Mutating a nanobody against a bacterial BolA family transcriptional regulator

The target, a bacterial BolA family transcriptional regulator: MYREPRGSVTRAGVNPEEMQKRIETAIPGASARVEGADRHFSAVVVAPAFEGRTRVEQHQMIYALFREEMASEEVHALALRTCTPAEREKETQNVAGHP

The starting nanobody, numbered sequentially along its chain: EVQLQASGGGLVQAGGSLRLSCAASGRTSSISVMAWFRQAPGKEREFVTAISWSSGSTSYTDSVKGRFTISRDNAKNTVYLEMNSLKPEDTAVYYCATLVIAPGNSYGEYLVYLYWGQGTQVTVSS

Co-folded model of the target and the binder:
Amino acid sequence: MYREPRGSVTRAGVNPEEMQKRIETAIPGASARVEGADRHFSAVVVAPAFEGRTRVEQHQMIYALFREEMASEEVHALALRTCTPAEREKETQNVAGHP
Amino acid sequence: EVQLQASGGGLVQAGGSLRLSCAASGRTSSISVMAWFRQAPGKEREFVTAISWSSGSTSYTDSVKGRFTISRDNAKNTVYLEMNSLKPEDTAVYYCATLVIAPGNSYGEYLVYLYWGQGTQVTVSS
């Protein structure tokens, strides 16, 4: 029986790389970094499409991409941080020598 | 904590209609999305429809578009699912769920997951 290494096997659309691709494809201009395994994932998503939207609306945009996976428990929980590009710029300036 | 109570299921003939209700109580200020999912025998739970609490924006899975309508009553913390032109393949346990968005362990991070209510059985016979 052919056996695949666990770390190299991708679930259908449920691994960090495929989740990043799904986010960046669905949300114009988005840059996403996704980490995680075992049904628990975290994502940092920066998108100009978040401008003028509440944090809740931003999270809903991302959640909607994974509804089926959340229903099937392939994604049990998703830890999200959403930013506009302007917010991300301020964070990088602050990290360079100050908290 | 939020509590979800779904009701309105039953037995109906094909072509018929049903209205489901999902009432939320407890910590309802955290409600962001209310959704309906369903699980037919031997199948995985699947998305049916959702409504954004603040905007009222709706979404539907393709198989129910034009037949099902989700609506909300924010004052009563309740969502409704009007199901028309029912088909035997709509037979399932219907679950109400809410999207929980809670502060995470890190600055600016939020934990997002679905919280599930009890299911209500819908059976559509020929």

Every structure and binding outcome described here is a computed prediction, not a measurement.

1. What does S32Y, in the binder's CDR1, do to the starting design? It ranks far worse. Ser32 hydrogen-bonds through the backbone to Gln60 on a target helix, while the tyrosine variant has no reliable placement on the target. A rigid aromatic ring may be hard to fit here. The starting sequence remains the working design.

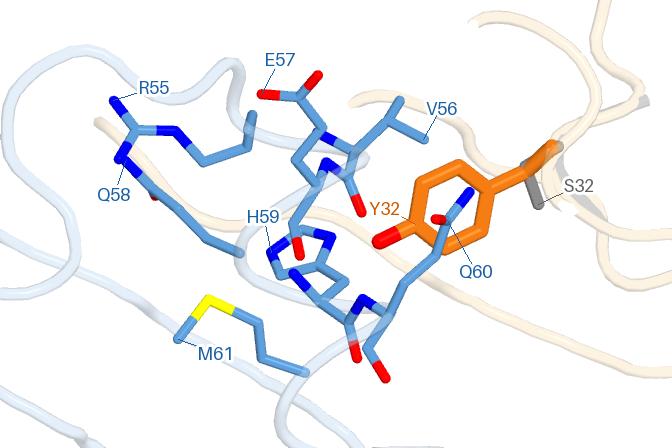
S32Y laid onto the earlier design's pose, with the old side chain gray, the new one orange and target residues, including Val56 and Gln60, blue. Only one of the repeated predictions is pictured each time, with dashes for its possible hydrogen bonds; some don't hold up in repeat predictions, and the text doesn't count them.

2. How does I101Y, in CDR3, compare with the working design? It underperforms in silico and is dropped. Isoleucine and tyrosine both rest against the target's Val56 and His59, so the contacts do not explain the difference. Perhaps this helical surface suits a compact aliphatic group better than a broad ring.

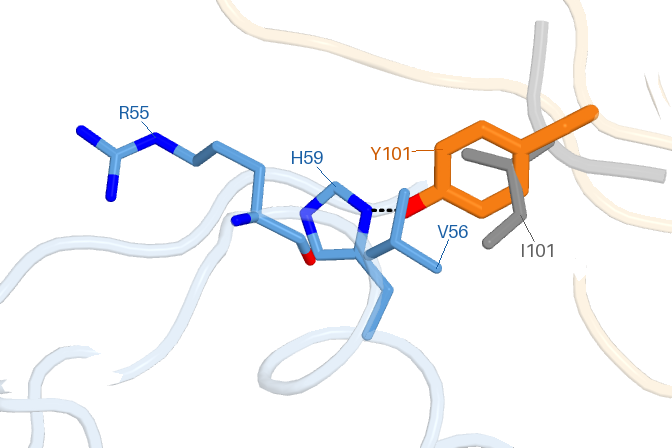
I101Y beside target residues Arg55, Val56 and His59.

3. What follows when CDR3 takes I101L, G108S and Y110K together? Predicted binding falls sharply. In the working design, Ile101 meets target Val56 and His59, Gly108 grazes target Leu80 and Arg81, and Tyr110 lies against His59 while pairing its backbone with Leu80. The variant cannot be placed with confidence. Trading that ring for a flexible, charged lysine is one possible cause, but the mutations cannot be separated.

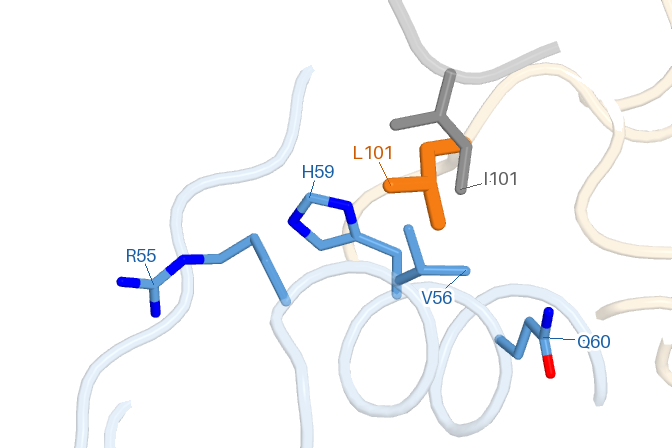
I101L overlaid on the earlier design's pose, near target Val56, His59 and Gln60.

4. How do S32A, S52N and L99R, one in each CDR, fare? They rank far worse, and no dependable complex emerges. Beforehand, the binder's Ser32 bonds to target Gln60, Ser52 brushes the same residue, and Leu99 sits against target Tyr63. Arginine would bring a charge into that nonpolar contact, a plausible cost that is not tested alone.

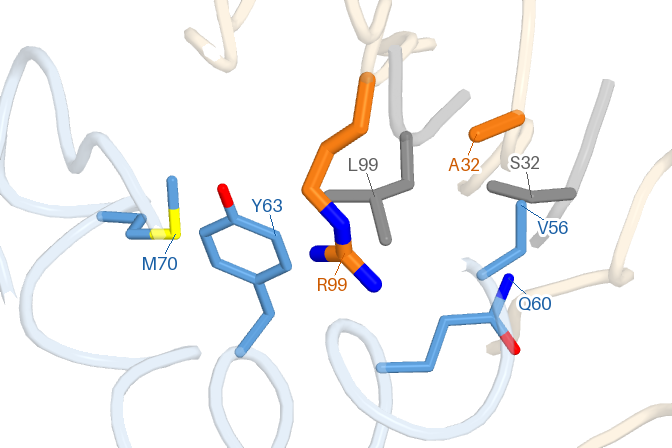
L99R and S32A with target Val56, Gln60, Tyr63 and Met70.

5. What is the effect of I101L, E109D and Y110L in CDR3? The set underperforms heavily in silico. The original residues cover target Val56, His59 and Ala79 and pair with the backbone of Leu80, but the variant's position is too uncertain to compare. Like round 3, this one changes the branching at binder position 101 and removes the ring at 110, so either could matter.

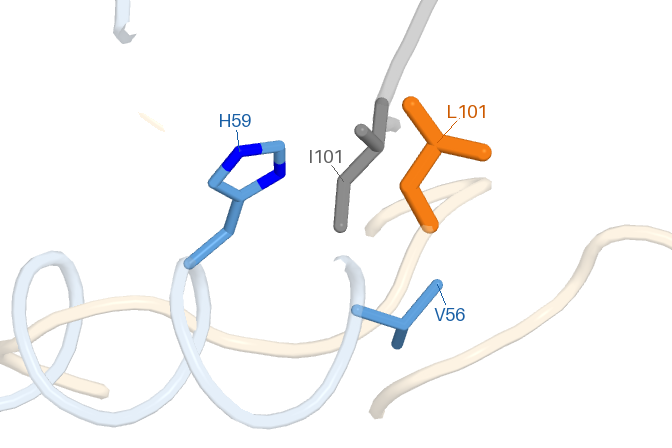
I101L superimposed on the earlier design's pose, beside target Val56 and His59.

6. Where does V33Q, in CDR1, rank? It ranks better and joins the working design. The binder's Val33 presses on target Gln60, whereas Gln33 only skims Gln60, Tyr63 and Arg67. No new close contact accounts for the gain. A flexible amide may simply be more comfortable than a branched hydrocarbon among these polar groups.

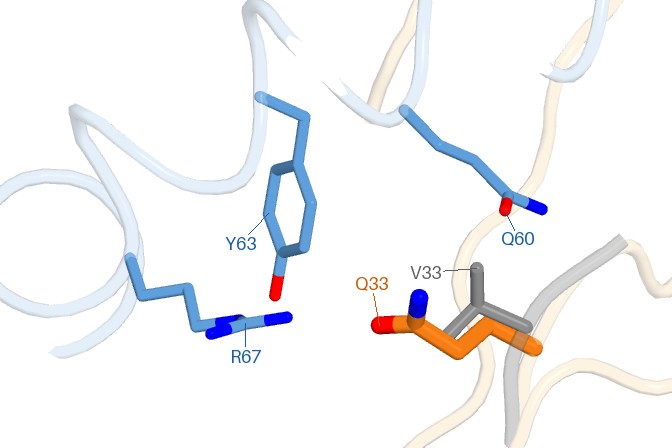
V33Q with target Gln60, Tyr63 and Arg67.

7. What happens with L99I, Y110K and L111M in CDR3? They are predicted to diminish binding greatly, leaving no trustworthy pose. In the working design, Leu99 contacts target Tyr63, Tyr110 contacts target Arg55 and His59 and pairs with Leu80, and Leu111 covers target Ala79. Loss of Tyr110 again accompanies a steep fall, though again alongside other mutations.

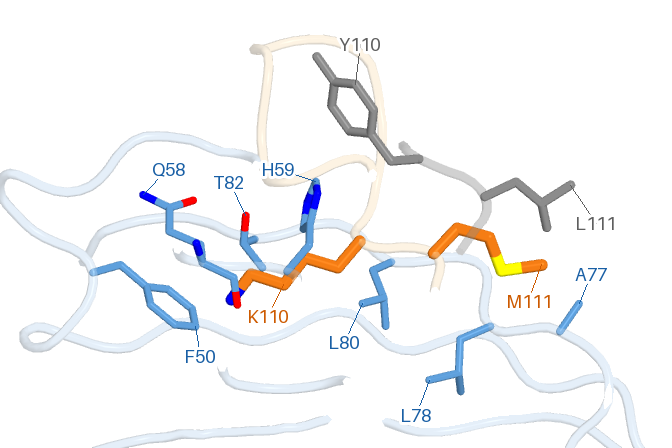
Y110K and L111M laid onto the earlier design's pose, near target His59, Ala77, Leu78 and Leu80.

8. How does the neighboring CDR3 pair V112L and Y113R perform? It outperforms the working design in silico, and both mutations are kept. Binder Leu112 retains valine's backbone pairing with target Leu78 and its contact with Leu80, and adds packing against His59 and Leu78. Binder Arg113 gives up tyrosine's contact with target Ala77 and lightly touches Met70 and His76, while binder Ile101 loses target Val56. The longer leucine probably fills the space between the target's strand and helix better, but the credit belongs to the pair.

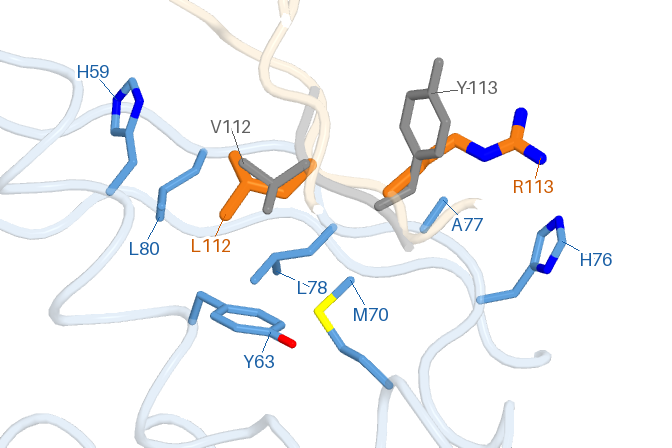
V112L and Y113R among target His59, Met70, His76, Ala77, Leu78 and Leu80.

9. What comes of S52N in CDR2 with Y107P and L111I in CDR3? The combination is predicted to boost binding, and all three are carried forward. As before, binder position 52 grazes target Gln60, 107 grazes target Arg81, and 111 rests on target Ala79. Binder Leu112 even loses its packing against target Leu78, so the contacts leave the gain unexplained. Proline might stiffen the loop, and isoleucine might favor an extended backbone beside the target's strand.

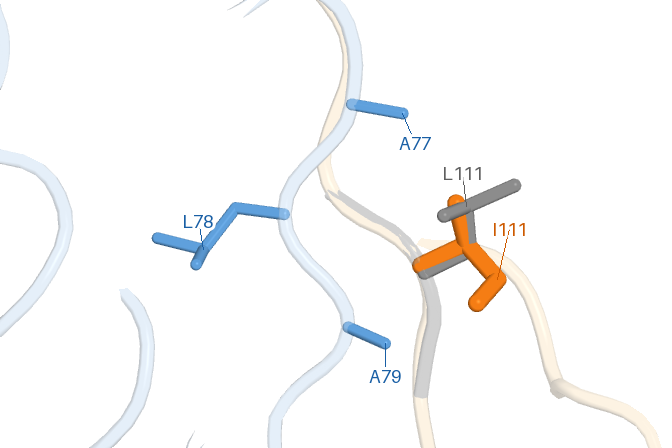
L111I beside target Ala77, Leu78 and Ala79.

10. How does CDR3 respond to Y110N, R113L and L114K? The variant ranks far worse and has no convincing placement. In the working design, Tyr110 lies on target His59, Arg113 now reaches target Ala77, and Leu114 nestles against target Tyr63, Met70 and Ala71. Lysine seems poorly matched to that largely nonpolar patch, and asparagine offers much less surface than tyrosine, though neither effect is isolated.

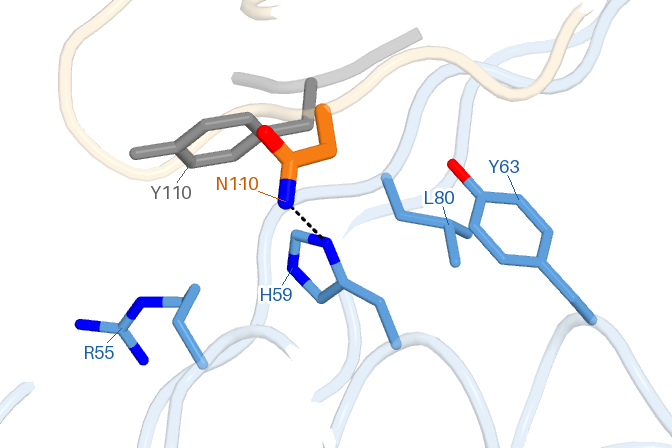
Y110N with target Arg55, His59, Tyr63 and Leu80.

11. What do S32G in CDR1 and I111A and L112Q in CDR3 do together? They underperform by a wide margin in silico. Binder Gly32 loses the hydrogen bond to target Gln60, and Ala111 scarcely reaches target Ala79. Binder Gln112 still pairs with target Leu78 and contacts Leu80, and now hydrogen-bonds to His59. Elsewhere, binder Ser59 gains a bond to target Arg67, but Ile101 and Leu114 come away from target His59 and Tyr63, respectively. The new polar bonds apparently do not repay the lost packing.

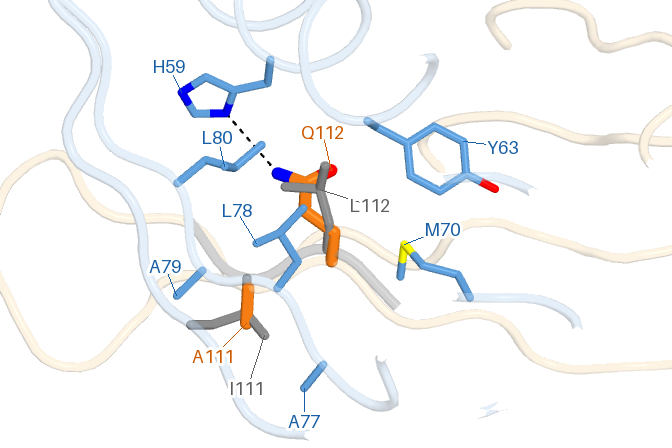
L112Q and I111A near target His59, Leu78, Ala79 and Leu80.

12. Where do Y110M, I111V and L114Y leave the design? It ranks far worse, with no reliable bound arrangement. The three original CDR3 side chains cover target His59, Ala79 and the patch around Met70. Their replacements are all fairly hydrophobic, which suggests that shape and size matter as well as nonpolar character.

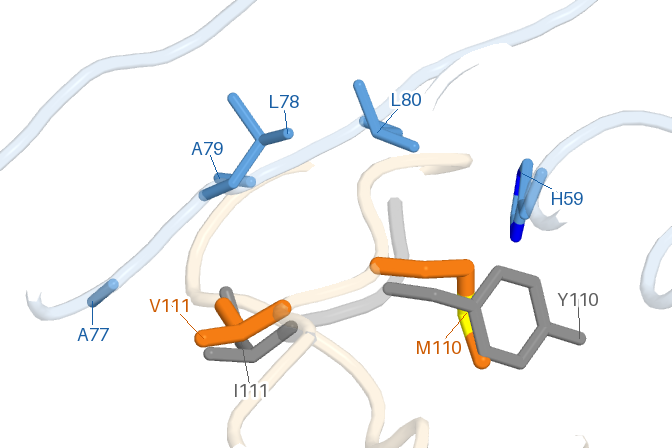
Y110M and I111V with target His59 and Ala77 through Leu80.

13. What does L114V, in CDR3, do alone? It is predicted to diminish binding, so leucine stays. Binder Val114 still meets target Tyr63 and Met70 but no longer packs against Ala71. Valine is one carbon smaller and seems unable to span the whole patch.

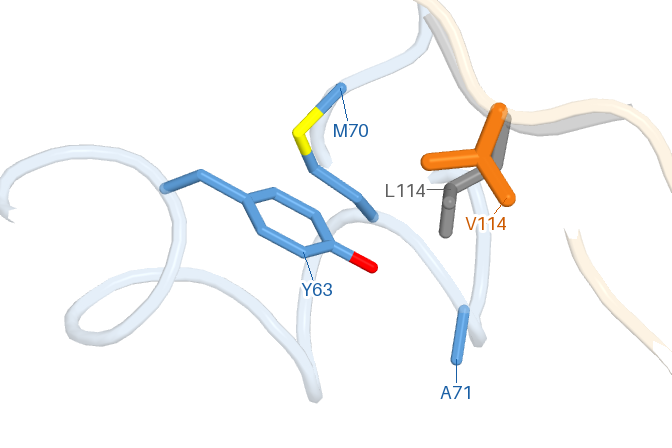
L114V against target Tyr63, Met70 and Ala71.

14. How do S32R in CDR1 and I111L and L114S in CDR3 rank? They rank far worse. Binder Arg32 keeps the backbone bond to target Gln60 and adds contact with Val56, so a long side chain can fit there. Binder Leu111 stays on target Ala79, and Leu112 regains packing against target Leu78. Binder Ser114, however, holds only Met70 of leucine's target partners, making it the likeliest cause.

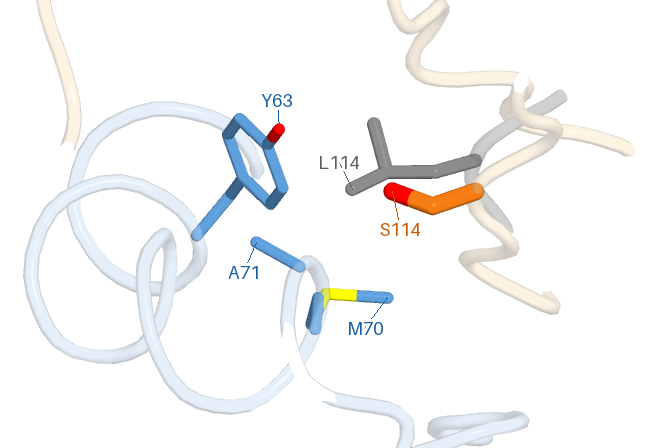
L114S with target Tyr63, Met70 and Ala71.

15. What results from I101T and L112A in CDR3? The pair greatly underperforms in silico. Both smaller side chains leave target His59 for Tyr63, and binder Ala112 also loses target Leu80 while staying paired with Leu78. Binder Ser32, Phe37 and Leu114 lose their respective contacts with target Gln60, Arg67 and Tyr63, although binder Ser59 gains a bond to Arg67. Such scattered changes suggest that removing bulk here shifts how the nanobody sits.

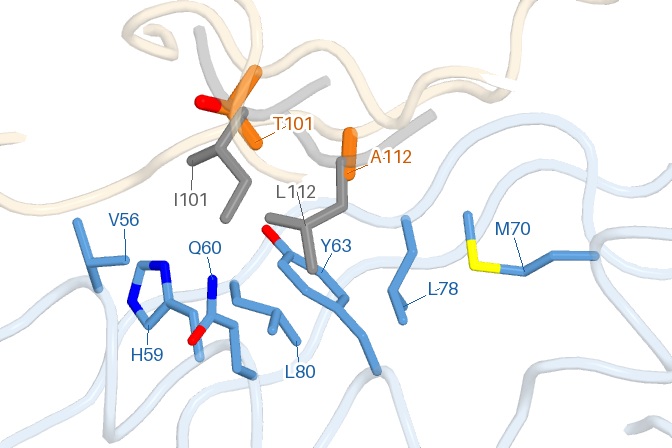
L112A and I101T among target Val56, His59, Tyr63, Leu78 and Leu80.

16. How does the design fare with L99D and L114I, at opposite ends of CDR3? Predicted binding drops steeply, and the variant's pose is uncertain. Both original leucines lean on target Tyr63, with Leu114 also reaching target Met70 and Ala71. Burying aspartate's charge would probably be costly, and isoleucine's different branching may add to the penalty.

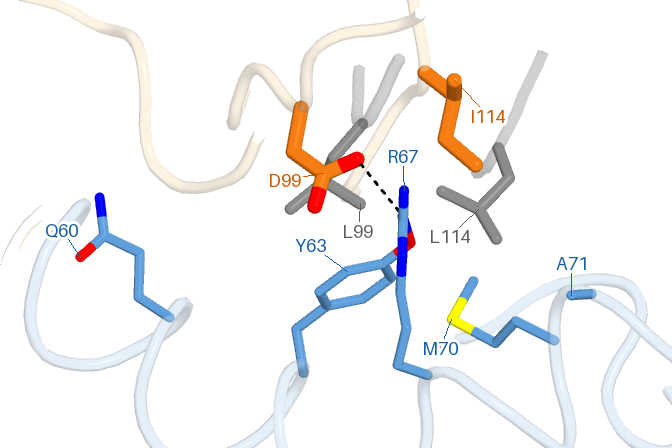
L114I and L99D near target Tyr63, Arg67, Met70 and Ala71.

17. What is the effect of L114S by itself? It ranks far worse. Binder Ser114 only brushes target Tyr63 and Met70 and loses Ala71, while the binder's framework Glu44 ends up near the like-charged target Glu68. This mutation alone could thus account for a fall like that in round 14. The decline from leucine to valine to serine suggests that the patch needs both reach and hydrophobicity.

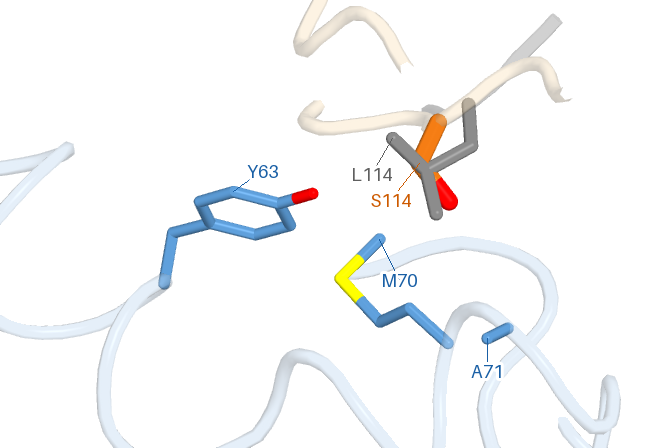
L114S beside target Tyr63, Met70 and Ala71.

18. How does Q33H, in CDR1, compare? It is predicted to diminish binding sharply, so glutamine stays. Where binder Gln33 skims target Gln60 and Tyr63, histidine both packs against Gln60 and hydrogen-bonds to it, but binder Ser32 loses its own backbone bond to that residue. Valine also pressed on Gln60 and ranked below glutamine, so close contact from position 33 may be unhelpful.

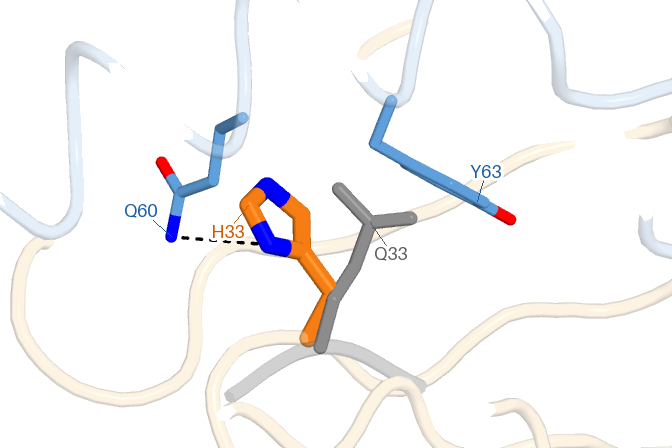
Q33H with target Gln60 and Tyr63.

The best design overall is the working design from round 9. It carries V33Q, S52N, Y107P, L111I, V112L and Y113R, ranks far better than the start, and has a confidently predicted interface.

Its sequence: EVQLQASGGGLVQAGGSLRLSCAASGRTSSISQMAWFRQAPGKEREFVTAINWSSGSTSYTDSVKGRFTISRDNAKNTVYLEMNSLKPEDTAVYYCATLVIAPGNSPGEYILRLYWGQGTQVTVSS

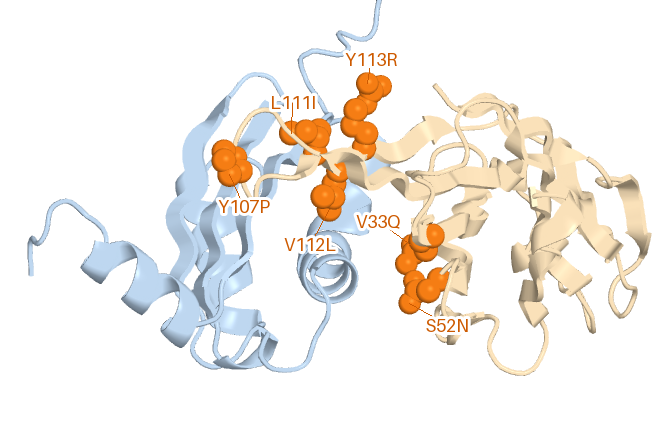
The whole final complex, with the target pale blue, the binder pale orange and the side chains that differ from the start as orange spheres.

Against this target, the predictions favor a CDR3 that pairs with the target's strand while laying nonpolar side chains on the adjoining helical surface. Binder Tyr110 and Leu112 make backbone bonds to target Leu80 and Leu78, respectively, and join Ile101 around target His59. Every variant lacking Tyr110 ranks far worse, although none changes it alone. Isoleucine is preferred to tyrosine at 101, while leucine at 112 and isoleucine at 111, over target Ala79, are supported as parts of combinations.

The clearest preference is for leucine at binder position 114, spanning target Tyr63, Met70 and Ala71. Binder Leu99 shares Tyr63, and the framework's Phe37, Phe47 and Trp116 cover target Arg67 and Ala71. In CDR1, the predictions favor keeping Ser32 and its backbone bond to target Gln60, with a flexible, lightly touching glutamine at 33. They disfavor tyrosine at 32, histidine at 33, smaller side chains at 114, and combinations that put charge at 99 or make 112 small or polar. Added hydrogen bonds do not rescue the variants that lose established packing or backbone contacts.